The target is a DUF6894 domain-containing protein from Bradyrhizobium, possibly a single domain of it: MTRYFFQITNGAPHDDDVGEELQDDHAAWVCAKRLARDIEDSLHPNGNWQVEVHDASGPVCVLRIQSKMLR

The starting binder is an antibody Fv: VH: QVQLVQSGAEVKKPGSSVKVSCKASGYGFTLFSINWVRQAPGQGLEYLGIILPLFGITNYNEKFKGRVTITADKSTSTAYMELSSLRSEDTAVYYCARRGYIDFDTDEEDWVWGQGTMVTVSS VL: DVVMTQSPLSLPVTLGQPASISCRSSQSLVYSSGHTRLYWFQQRPGQSPRRLIYQASNRASGVPDRFSGSGSGTDFTLKISRVEAEDVGVYYCMQQGGGQMTFGQGTKLEIK

Co-folded model of the target and the binder:
């Protein structure tokens, strides 16, 4: 179990100062993918979103979502 | 083990407000969105809105925008839905529901529904 | 907005016989990865909805193998190979995408 912190940015960052205990880096990656999917599906991403995951040792993974209505 | 437990039934007068709670357990509350859905007697399911508790981002069905407010309290793992300016047609069972996953090794999705909260609006 | 249309809305079925429910969306529900944002829920009388099918064709945990989902794009089907008494209830298709959650009207399955 390792504590992972999720940062979500859309211009201004929102820091997770509580974190979540997850089994390993793979579990953290799956959580990041699910979070990115919720943003895409439900929360009306407004162009550029980033989900970044850290642990005590530093960065673990990053997901960038870029969407733009062209017509 | 994932559970969503909702507050009890309410009887309200037209023009008042109702606030329904949804307490989550068995998972990491902040990382999963909570959806709110209602069902009038004998009718289908109708979406109200969603919250991502991590930082309180919400999205509402346009039909209810201006009357619905969805919030979350991370310290108690509880989401809330408040509906204002109640009318008789707001009489319904109100549900919270969470979209998530069962197994981190698969992309398997899971939906957990609360037990429902009957809200009756009568004059 | 995405519109979800179910047919039939009422489905009387003889025990042991198959049942089929159609769901059509006004827009494609397929992600670029091939994943489909289409779900089926079952609501037994007096109960909360429960999960049945996720991503158009995958049975949720604990769902009997007589239930199957199929389809892609805009046309989807839920099938029950042999209807049992416990299958009575209302079946909803649902999509969640584009900032919307949209349900079909529901199909009431009854034993005749």

Residues are numbered sequentially along each chain, and those without a VH or VL label belong to the target, except in discussion of a mutated position. The site centers on a helix carrying R34, L35, R37, D38, I39, D41 and S42. Nearby lie the hydrophobic F6, I8 and L43 and an acidic stretch from D15 to E20. Initially, CDR-H1 and CDR-H2 cover the hydrophobic residues, CDR-H3 meets the charged side of the helix, and VL gathers around D41 and S42. All structures and outcomes are computed rather than measured, each predicted change in binding reflecting how a structure model rates that mutant's interface.

VH S33→F, in CDR-H1, is neither favored nor disfavored by the calculation. The serine's hydrogen bond to D38 gives way to ring packing against D38, I39, S42 and L43. However, VH I50 and VH N59 lose contacts with S42, and VH L52 leaves L43. Gains and losses may cancel, and the starting design remains the running best.

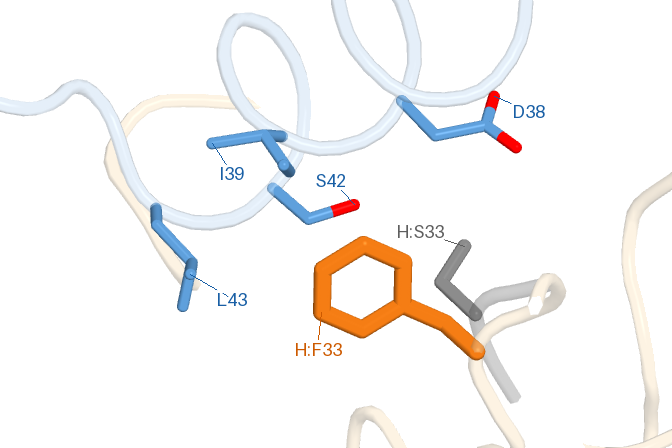
VH S33→F beside target D38, I39, S42 and L43, with the old side chain gray, the new one orange and target residues blue. Each close-up shows one of several predicted models, with close polar atoms joined by dashes; the text follows the consensus of the predictions, so the two can differ.

In CDR-H3, VH F104→L leaves the prediction essentially unchanged. The phenylalanine only grazes V30, whereas leucine rests against H26 and V30, and VH I57 gains contact with H14. This added packing brings no evident advantage, and the mutation is not kept.

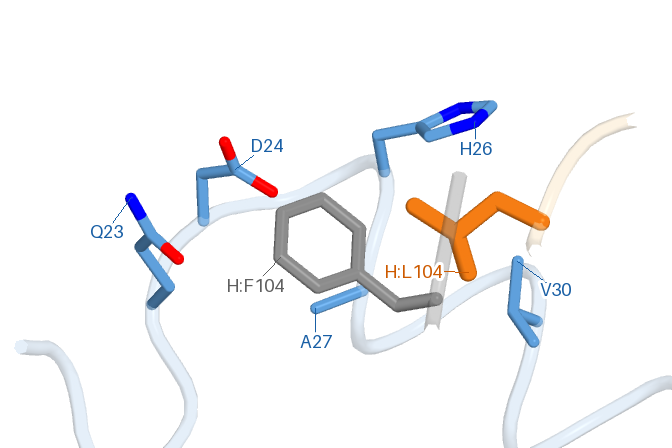
VH F104→L with target H26, A27 and V30.

The calculation disfavors VL G99→Y, in CDR-L3. The glycine forms a main-chain hydrogen bond with the backbone of D41, while the mutant cannot be placed reliably on the target. Such a close approach plausibly depends on glycine's small size or conformational freedom, and glycine stays.

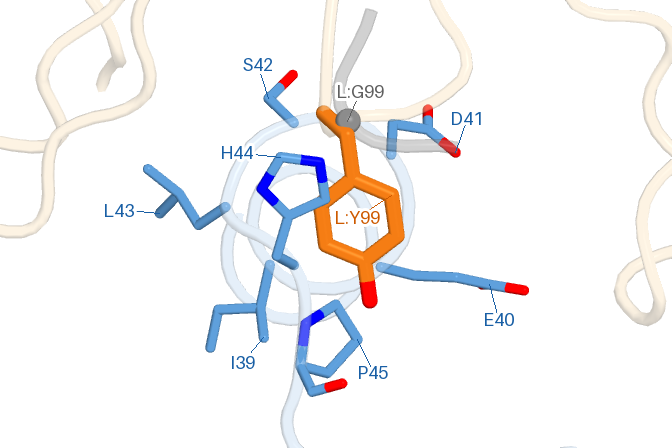
VL G99→Y, laid onto the earlier design's pose, with target I39 through P45.

VH F29→S, in CDR-H1, is favored and becomes the running best. The phenylalanine has no consistent target contact, and serine merely brushes E20. The larger changes are nearby: VH Y27 hydrogen-bonds to R34, the VH G28 backbone bonds to E20, and VH F32 settles against L35. Meanwhile, VH L52 loses L35 and VH N59 loses its bond to the S42 backbone. The benefit is probably indirect, with removal of the ring letting the loop sit differently.

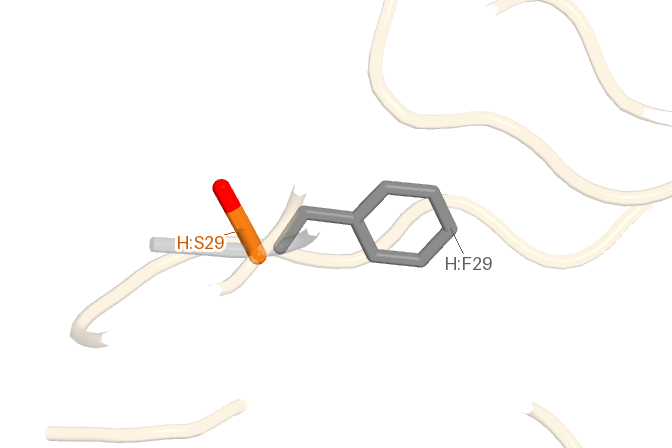
VH F29→S, with no target residue close enough to be drawn.

With VL R37→K, in CDR-L1, the calculation shows no preference. Both side chains lie against D41 and form a salt bridge with it. Lysine avoids the arginine's close approach to the like-charged target R37, but VH I57 loses H14. Either cation appears adequate, and arginine is retained.

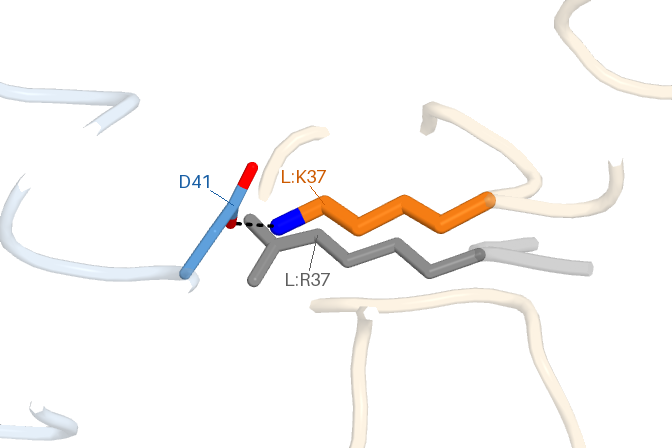
VL R37→K with target D41.

VL Q96→L, in CDR-L3, comes out level with the running best. Glutamine makes only glancing contact with D41 and S42 in this background, and leucine only with D41. So marginal a contact may explain why losing the amide matters little. The mutation is set aside.

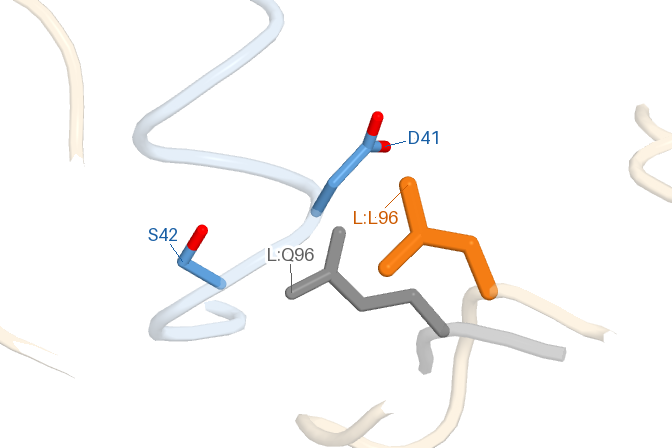
VL Q96→L with target D41 and S42.

The CDR-H2 mutant VH I57→H is neutral in the calculation and is not carried forward. Isoleucine touches both H14 and L43, whereas histidine keeps only L43, and VH L52 picks up S42. The position seems to tolerate a more polar side chain without profiting from it.

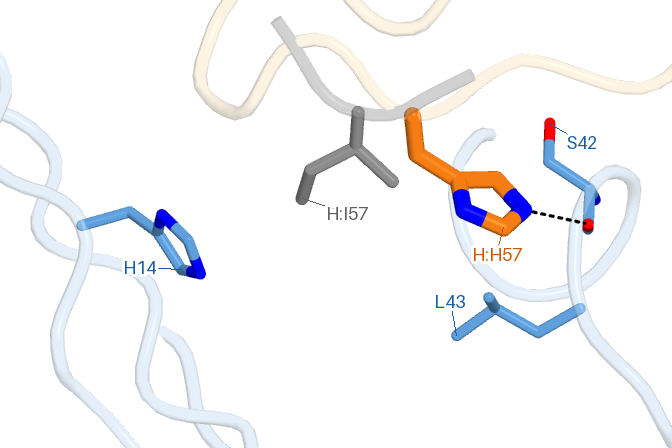
VH I57→H with target H14, S42 and L43.

VH L52→K, also in CDR-H2, is strongly disfavored. Leucine sits against I39 in the running best, and the lysine mutant yields no trustworthy arrangement of the complex. A likely reason is the cost of burying a charge near I8, L35 and I39, although no reliable new contacts are available to confirm this. Leucine is kept.

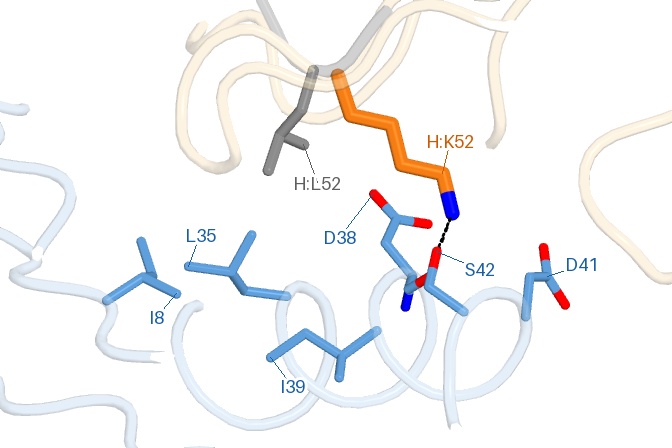
VH L52→K with target I8, L35, D38 and I39.

At the same position, VH L52→W makes no appreciable difference to the prediction. The indole keeps I39 and extends to S42 and L43, while VH L54 gains I8 and VH F55 gains N10 and I39. In exchange, VH I50 loses S42, VH I57 loses H14, and the framework residue VH K74 loses its salt bridge to D17. A large hydrophobic group apparently fits, but at its neighbors' expense, and the running best stands.

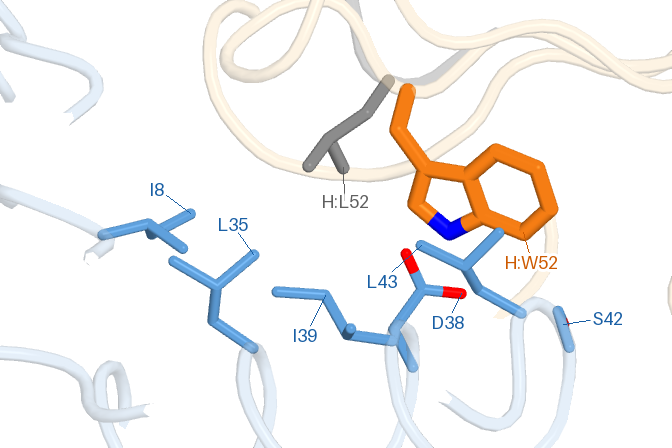
VH L52→W with target I39, S42 and L43.

In CDR-H1, VH L31→W is disfavored by the calculation. Tryptophan preserves the leucine's packing with F6 and E20 and adds C31. Elsewhere, VH L54 reaches I8 and VH F104 reaches V30, while VH I57 parts from H14. These contacts do not readily explain the decline, though the larger ring may fit less comfortably. The mutation is dropped.

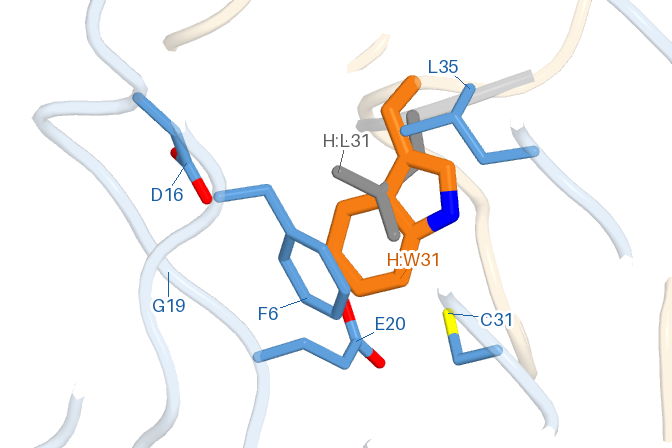
VH L31→W with target F6, E20 and C31.

The charge reversal VH R99→E, in CDR-H3, is disfavored. Arginine forms a salt bridge with D41 despite lying near target R37. Glutamate instead pairs with target R34 and R37, also packing against R34 and making a backbone hydrogen bond to it. VH L31, VH N59 and VH F104 gain contacts, but VH Y27 loses its bond to R34 and VH F32 loses L35 and D38. The new ion pairs may not repay the loss of the D41 bridge and the disturbance to CDR-H1. Arginine remains.

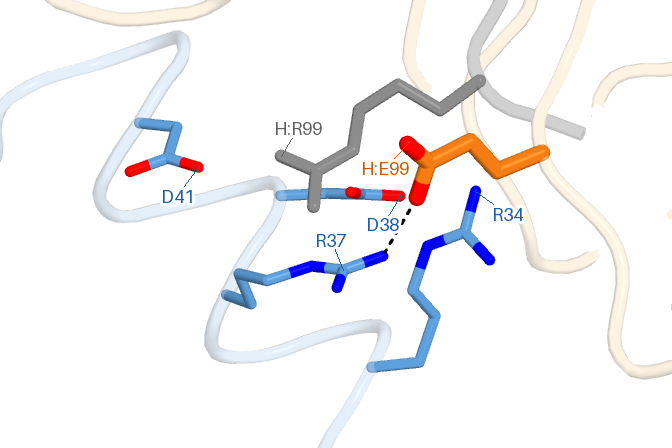
VH R99→E with target R34, R37, D38 and D41.

The calculation favors VH L54→R, in CDR-H2. Leucine simply lies against D16, whereas arginine packs along D16, V18 and E20 and forms salt bridges with both acids. VH L31 gains L35 and VH F55 gains F6 and L35, although VH G28 and VH T30 give up hydrogen bonds to E20 and VH F32 leaves D38. A long cationic side chain appears to suit this acidic patch better than a purely hydrophobic one. The mutant, which also carries VH F29→S, becomes the running best.

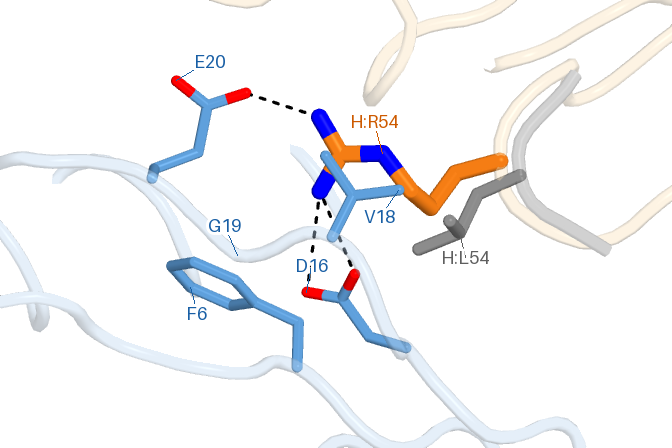
VH L54→R with target D16, V18 and E20.

VH S33→F, made again in this new background, is favored and joins the running best. The serine's side-chain and backbone hydrogen bonds to D38 are replaced by packing against D38, I39, S42 and L43. VH S29 now hydrogen-bonds to E20, VH L31 touches E20 and VH N59 touches L43, while VH Y27 loses R34 and VH F32 loses R34 and L35. The ring meets the same residues as before, but this time the earlier CDR-H2 losses do not recur. Its value therefore seems to depend on how the intervening mutations have arranged the surrounding loops.

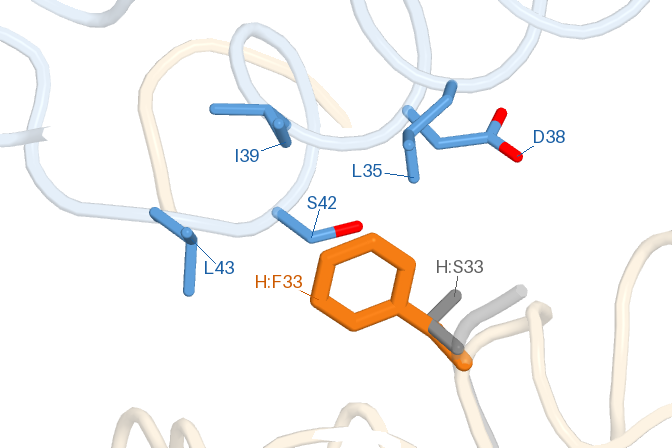
VH S33→F with target L35, D38, I39, S42 and L43.

For VL Q96→H, in CDR-L3, the calculation is indifferent. Histidine keeps the glutamine's contact with D41 and adds packing and a hydrogen bond at S42. However, VH N59 loses L43 and VL Y39 loses its hydrogen bond to target R37, which may offset the gain. Glutamine stays.

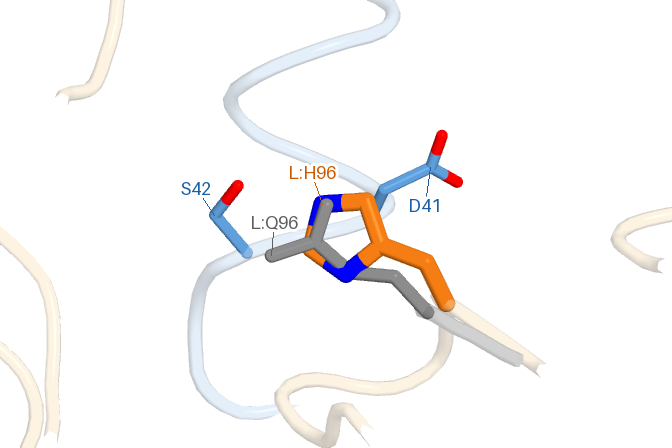
VL Q96→H with target D41 and S42.

VH L52→M, in CDR-H2, is disfavored and is not adopted. Leucine now only skims I8 and L35, and methionine packs against both, so the contacts alone do not account for the result. Because tryptophan is tolerated in an earlier background, size is a doubtful explanation, but ordering the flexible methionine may carry a cost.

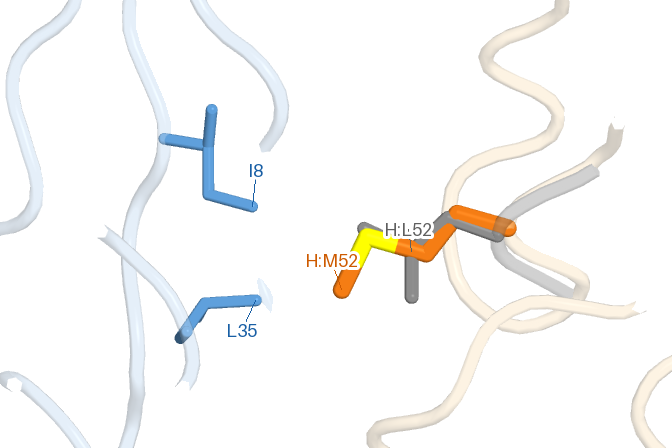
VH L52→M with target I8 and L35.

The best design overall combines VH F29→S, VH S33→F and VH L54→R, has a confidently predicted interface, and is strongly favored over the start: VH: QVQLVQSGAEVKKPGSSVKVSCKASGYGSTLFFINWVRQAPGQGLEYLGIILPRFGITNYNEKFKGRVTITADKSTSTAYMELSSLRSEDTAVYYCARRGYIDFDTDEEDWVWGQGTMVTVSS VL: DVVMTQSPLSLPVTLGQPASISCRSSQSLVYSSGHTRLYWFQQRPGQSPRRLIYQASNRASGVPDRFSGSGSGTDFTLKISRVEAEDVGVYYCMQQGGGQMTFGQGTKLEIK

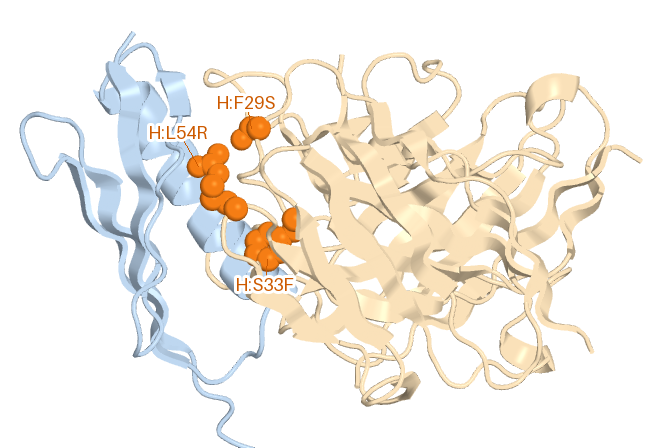
The whole final complex, with the target pale blue, the binder pale orange and the side chains that differ from the start as orange spheres.

Against this target, the predictions favor a hydrophobic center bordered by complementary charges. VH L31, F33, I50, F55 and I57 cover the surface running from target F6 and I8 to L43, with the ring at VH 33 helping only in the background that has serine at VH 29 and arginine at VH 54. The acidic stretch is best met by cations, VH R54 for D16 and E20 and VH K74 for D17. D41 is held by VH R99, by arginine or lysine at VL 37, and by the backbones of VL G98 and G99. CDR-H3 also engages the helix's basic residues, with VH Y101 against R34 and VH E109 paired with target R37.

VH 57, VH 104 and VL 96 accept the replacements tried without predicted benefit. The predictions argue most strongly against lysine at VH 52, and also against methionine there, tryptophan at VH 31, glutamate at VH 99 and tyrosine at VL 99. Added contacts alone are a poor guide, since the side chains that the calculation favors appear to suit both the local chemistry and the arrangement of the neighboring loops.